The target was a YhcH/YjgK/YiaL family protein from Enterobacterales.

Target sequence: LHTQPPDALRPEVHRQNVDVQFLVSGTELIGVAADSGDNVVHQELLAQRDILFYQDVADESWLTMQPGNFAVFFPQDVHRTACINQRPSEIRKVVVKIPLASFSA

Starting binder sequence: MIEVRNSIKPKDGFIKFVAKFKLGKNKDIIVVVELDGDFKDYDVEVFNNDPEDDIKHSEKIKNKVEVEII

All structures and binding outcomes below came from calculation, and none from experiment.

## Design 1: I61H

With I61H, predicted binding was essentially unchanged. Histidine lay against target Phe103, as isoleucine had, suggesting that this binder loop position tolerated a more polar side chain. The starting design remained the incumbent.

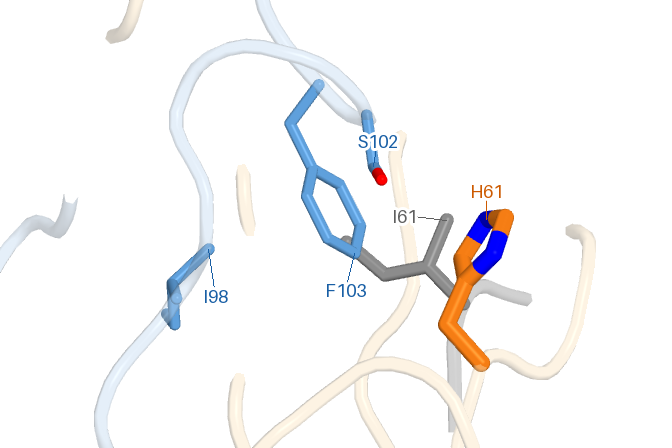
I61H near target Ile98, Ser102 and Phe103, with the old side chain in gray, the new one in orange and target residues in blue. Here and below, any dashes link polar atoms that lie close in one sampled model; the description keeps to bonds found in a majority of the models.

## Design 2: F17L

F17L improved predicted binding and became the incumbent. In the binder's first strand, phenylalanine had touched target Phe22, Leu23 and Val24. Leucine kept Phe22 and Val24 and exchanged Leu23 for Val94. A smaller, flexible hydrophobic side chain may have fitted this nonpolar patch more easily.

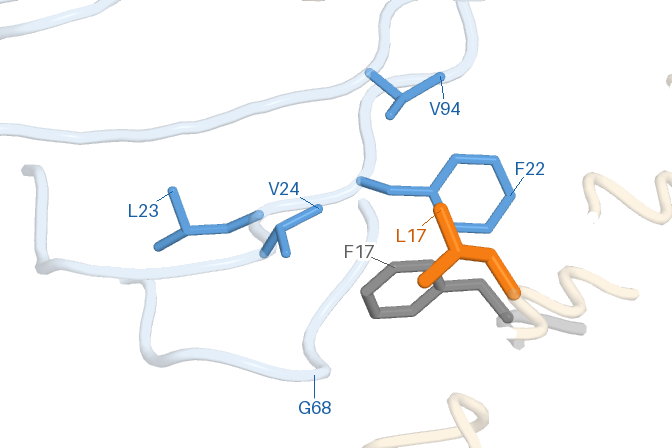
F17L with target Phe22, Leu23, Val24, Gly68 and Val94.

## Design 3: I2V and R5Y

The pair I2V and R5Y ranked better and was carried forward. In the binder's N-terminal loop, Ile2 had rested on target Leu63, whereas valine met Val32, Phe73 and Asp77. Binder Arg5 had only grazed the incumbent's target, while tyrosine packed against target Phe70 and formed a backbone hydrogen bond with it. The loop seemed better seated, though neither substitution could be credited alone.

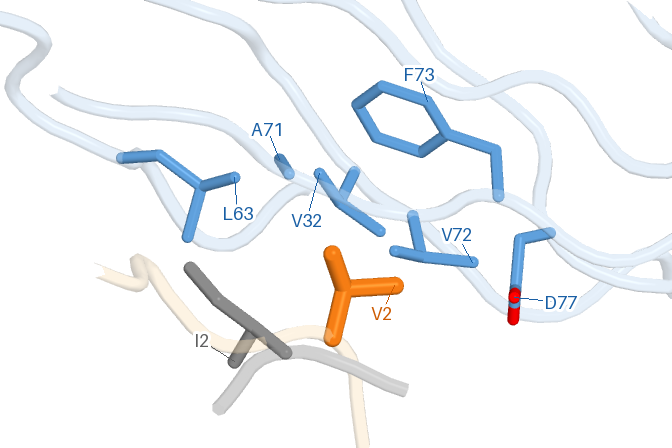
I2V with target Val32, Leu63, Phe73 and Asp77, the old binder overlaid on the new pose.

## Design 4: E68D

E68D scored below the incumbent and was dropped. This residue in the binder's last strand kept its backbone hydrogen bond to target Val95, but distant binder Val2 lost target Val32 and Asp77. The local contacts did not explain the decline; aspartate's weaker preference for strands was one possible cause.

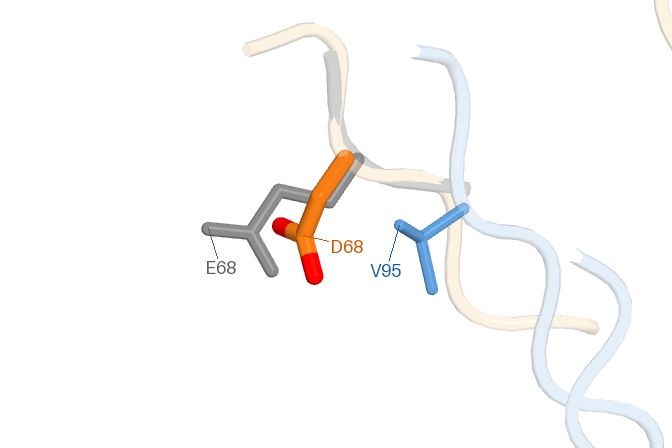
E68D beside target Val95.

## Design 5: Y5H and L23P

Combining Y5H and L23P gave a poorer predicted binder, which was not kept. Histidine still touched target Phe70, but its backbone hydrogen bond moved to Asn69. Proline, in the binder's first strand, retained target Phe103 and added Phe74. Either the altered loop pairing or proline's inability to donate a backbone hydrogen bond could have been responsible.

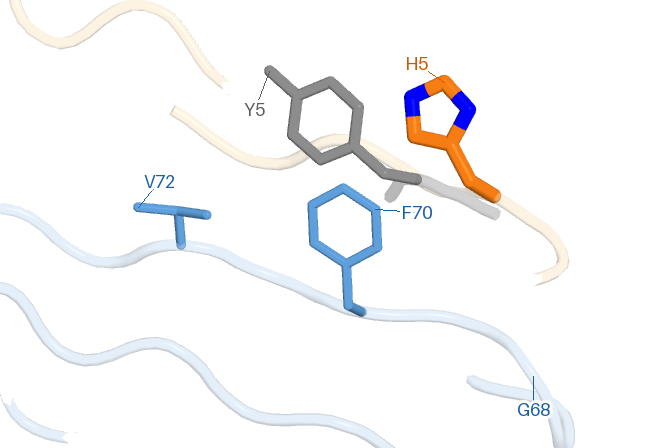
Y5H with target Gly68, Phe70 and Val72.

## Design 6: N48F

N48F was superior by the score and became the incumbent. Asparagine, in the binder's third strand, had made no consistent contact with the target. Phenylalanine reached target Phe103 and Ala105, probably helping by covering nonpolar surface at the target's C-terminal end.

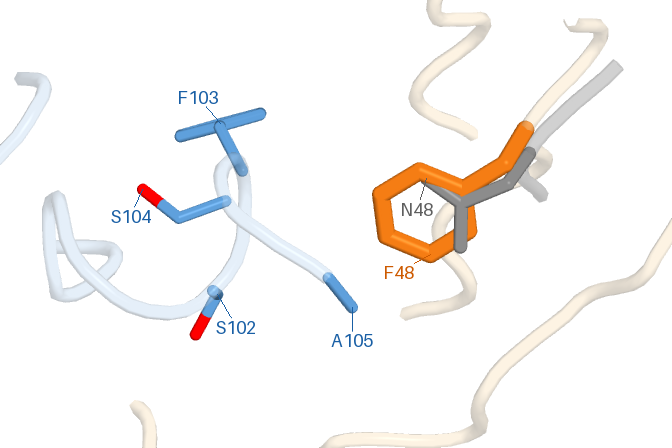
N48F with target Ser102, Phe103, Ser104 and Ala105.

## Design 7: V33Q and E66K

V33Q with E66K sharply reduced predicted binding, and both were discarded. The complex could not be modelled reliably, so no new contacts could be assigned. Previously, binder Val33 in the second strand had lightly touched target Val96, and binder Glu66 in the last strand had paired with the backbone of target Lys97. A polar group facing hydrophobic surface and a charge reversal near lysine were both plausible liabilities.

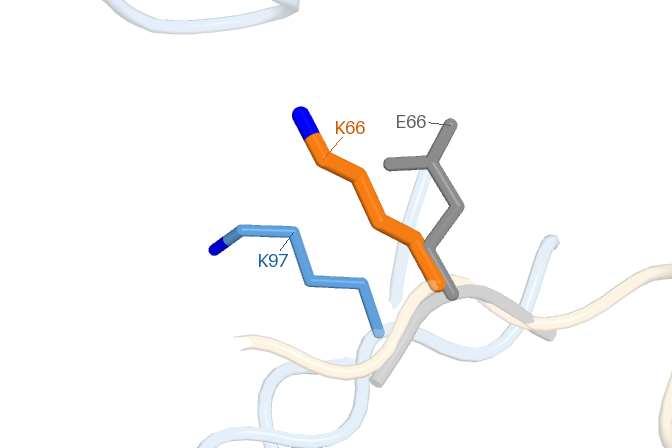
E66K beside target Lys97.

## Design 8: V4Q

V4Q ranked worse and was set aside. Valine in the binder's N-terminal loop had packed against target Leu63, Met65 and Asn69; glutamine merely brushed Gly68, Asn69 and Phe70. Binder Tyr5 also lost its backbone bond to target Phe70. The compact hydrophobic valine had apparently helped hold the loop in place.

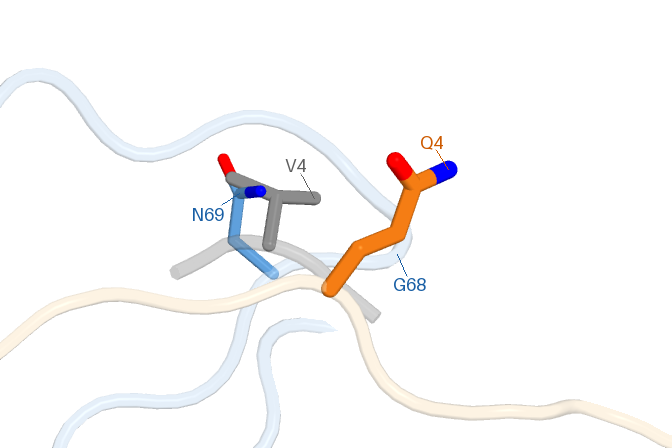
V4Q near target Gly68 and Asn69, with the old binder superimposed on the new pose.

## Design 9: I70L

I70L ranked about level with the incumbent, which stayed. At the binder's C-terminus, leucine preserved the packing on target Leu1 and Lys93 and the backbone bond to Lys93, but lost Val95. That side-chain contact appeared dispensable.

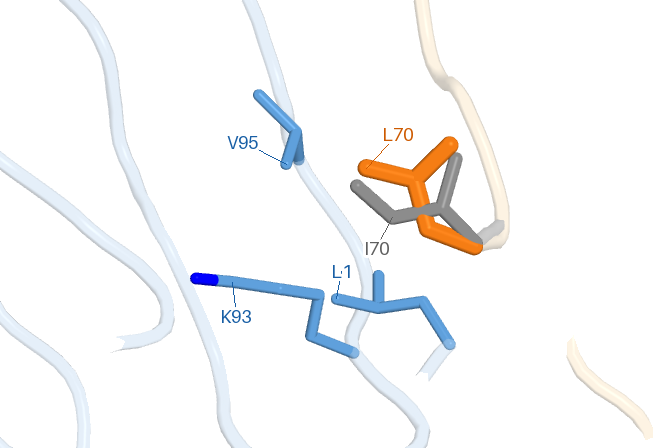
I70L with target Leu1, Lys93 and Val95.

## Design 10: L17I and I69A

Together, L17I and I69A scored far below the incumbent and were rejected. Binder Leu17 had by then bridged target Phe22 and Phe70, while isoleucine reached only Phe22. In the binder's last strand, alanine gave up Ile69's packing on target Arg92 and scarcely met Lys93 and Val94. Both sites lost packing, so the cost could not be assigned to either.

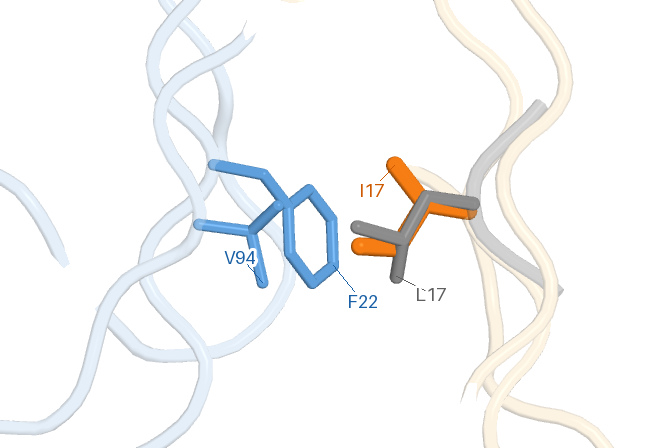
L17I with target Phe22 and Val94, the old binder overlaid on the new pose.

## Design 11: V31M, V46I and I70L

Predicted binding improved with V31M, V46I and I70L, and all three were carried forward. In the binder's second strand, Val31 had touched only target Phe103; the longer methionine also reached Val20 and Ile98. Binder Ile46, in the third strand, stayed on Phe103 as valine had. Binder Leu70 kept target Lys93 but lost Leu1 and Val95.

Since I70L alone had been neutral, the gain probably involved the other substitutions. Methionine's reach across the hydrophobic surface was an attractive explanation, but it was not tested separately.

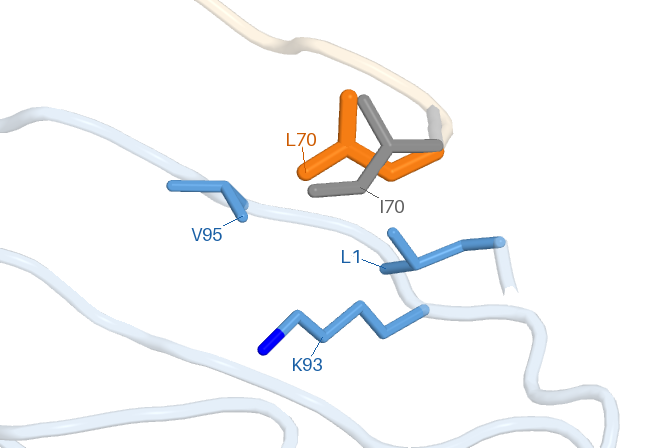
I70L alongside target Leu1, Lys93 and Val95.

## Design 12: V2N, Y5V and S7Q

The combination of V2N, Y5V and S7Q was far inferior by the score and was dropped. Asparagine lost valine's contacts with target Val32, Phe73 and Asp77, only skimming Val72. Binder Val5 touched target Phe70 without the backbone bond. Binder Gln7 kept backbone pairing with target Gly68 but lost serine's additional bond to it and the contact with Phe22. The N-terminal loop seemed to have loosened along its length.

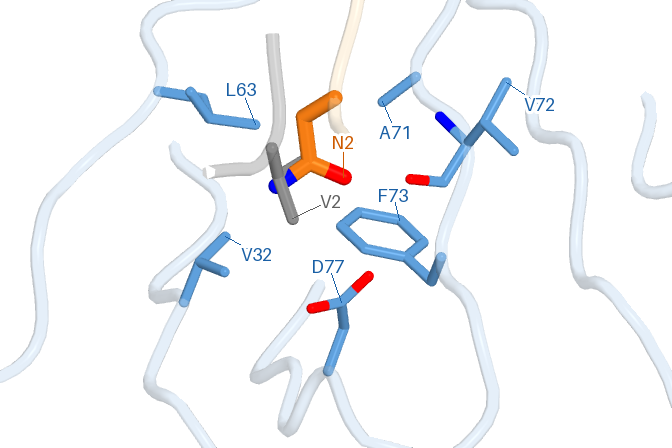
V2N with target Val32, Val72, Phe73 and Asp77.

## Design 13: I46H

I46H made a much poorer predicted binder and was not retained. Histidine still touched target Phe103, but binder Met31 and Phe48 both lost that residue. The polar ring may have disturbed a hydrophobic cluster that had accommodated either valine or isoleucine.

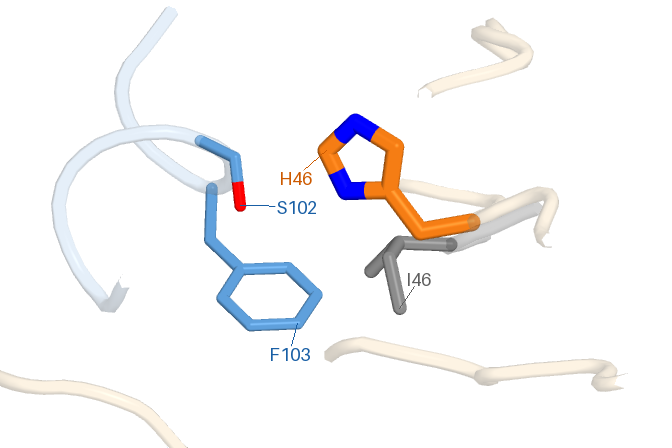
I46H beside target Ser102 and Phe103.

## Design 14: V4I, S7A and H57R

With V4I, S7A and H57R, the design ranked far worse, and the incumbent stood. Binder Ile4 lost target Leu63 and Met65 and hardly touched Asn69. Binder Ala7 lost serine's hydrogen bonds to target Gly68 and its contact with Phe22. In the binder's fourth strand, arginine bonded to the backbone of target Phe103, where histidine had made no lasting contact. The loop losses may have outweighed that addition, though the effects were not separated.

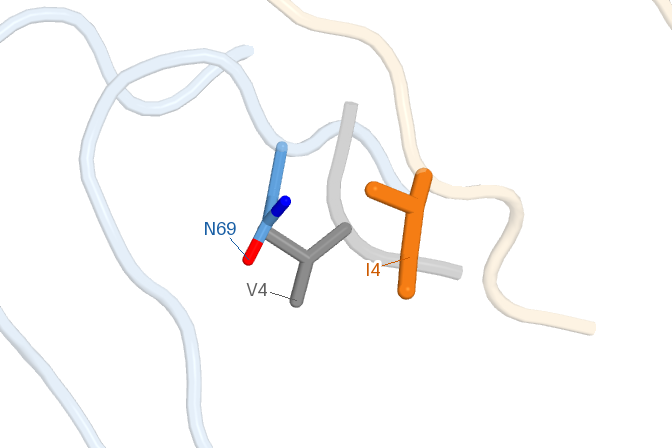
V4I near target Asn69, with the old binder superimposed on the new pose.

## Design 15: N63D

N63D greatly reduced predicted binding and was discarded. Neither asparagine nor aspartate at this binder loop position consistently touched the target. Nevertheless the pose shifted, and binder Val2 lost target Val32 and Asp77 while binder Asn6 lost its bond to target Asn69. Direct contacts offered no explanation for the shift.

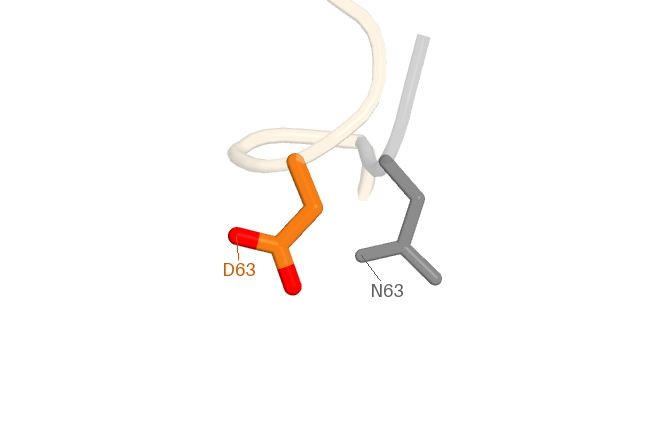
N63D, with no target residue near enough to be drawn.

## Design 16: I69V

I69V left predicted binding about the same and was not adopted. Binder Ile69 had sat only loosely by target Arg92, Lys93 and Val94 in the incumbent, and valine packed on Arg92. Either of these strand-favoring side chains seemed adequate.

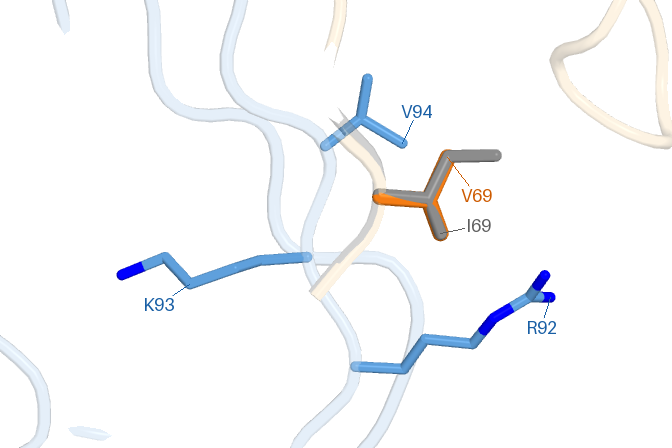
I69V with target Arg92, Lys93 and Val94.

## Design 17: E66K

E66K alone scored on a par with the incumbent, which was retained. Lysine kept the backbone hydrogen bond to target Lys97, an interaction that did not require a particular charge. This pointed to V33Q as the likelier problem in design 7, although the binder had changed in the meantime.

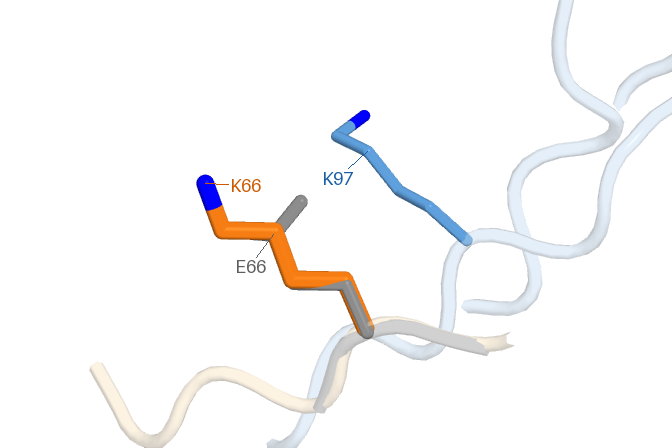
E66K next to target Lys97.

## Design 18: H57R and K64E

H57R paired with K64E ranked much worse and was rejected. Like histidine, binder Arg57 made no persistent target contact here. In a binder loop, Lys64 had packed on target Pro99, whereas glutamate hydrogen-bonded to Ser102. Binder Ser7 and Ile15 also lost target Phe22. H57R had now appeared in two much poorer designs, but never alone, so its role remained uncertain.

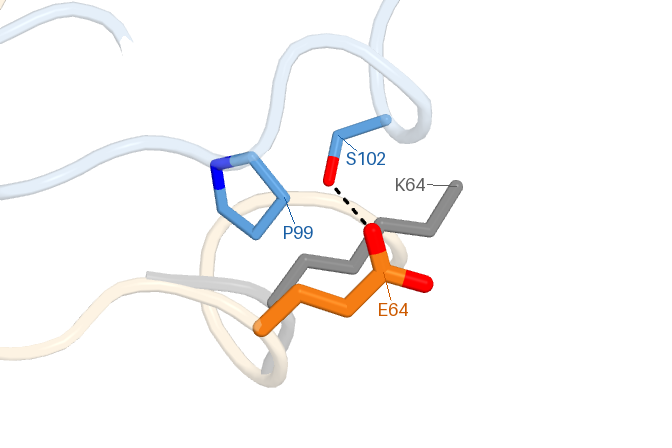
K64E with target Pro99 and Ser102.

## Design 19: I29V

I29V was markedly inferior by the score and was not kept. Isoleucine in the binder's second strand had packed against target Phe103, which the shorter valine hardly reached. The binder's N-terminal loop also lost contacts with target Val32, Leu63 and Asp77. The missing methyl group may have mattered for seating the binder as a whole.

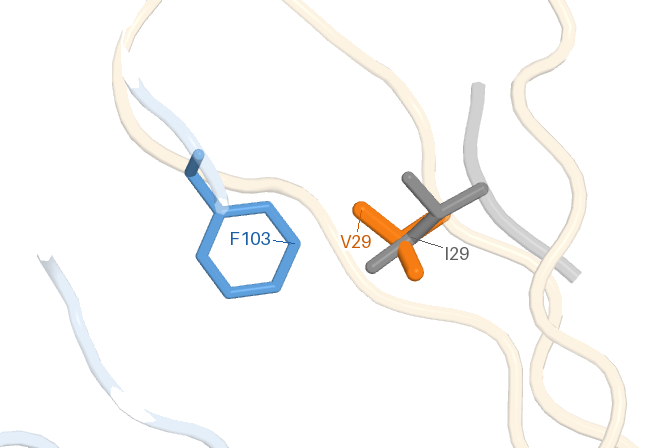
I29V beside target Phe103, the old binder overlaid on the new pose.

## The final design

Design 11 was the best overall, carrying I2V, R5Y, F17L, V31M, V46I, N48F and I70L. It ranked far above the starting design, and its interface was predicted with confidence.

Final binder sequence: MVEVYNSIKPKDGFIKLVAKFKLGKNKDIIMVVELDGDFKDYDVEIFFNDPEDDIKHSEKIKNKVEVEIL

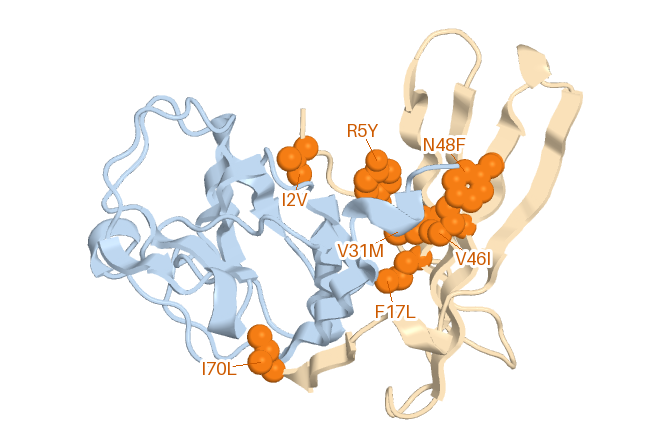
The whole final complex, with the target in pale blue, the binder in pale orange and side chains that differ from the start as orange spheres.

## What the predictions favored

The predictions favored a hydrophobic cluster around target Phe103: isoleucine rather than valine at binder position 29, methionine at 31, an aliphatic side chain at 46 and phenylalanine at 48. On the neighboring nonpolar face, binder Leu17 suited target Phe22 better than phenylalanine had, while binder Phe21 covered target Val72 and Phe74, and binder Phe39 covered target Val24 and Val94.

In the binder's N-terminal loop, the preferred arrangement had compact valines at 2 and 4, tyrosine at 5 against target Phe70, and serine at 7 bonding to target Gly68. Much of this evidence came from combined substitutions.

Binder residues 66, 68 and 70 paired through their backbones with target Lys97, Val95 and Lys93. This strand tolerated lysine at 66, valine at 69 and leucine at 70, but glutamate was preferred to aspartate at 68.

The predictions argued against polar side chains at binder positions 4 and 46, and probably 33, and against aspartate at 63 despite its lack of direct contact. Many poorer designs disturbed the N-terminal loop even when the substitution lay elsewhere, so keeping that loop seated appeared to matter alongside local packing.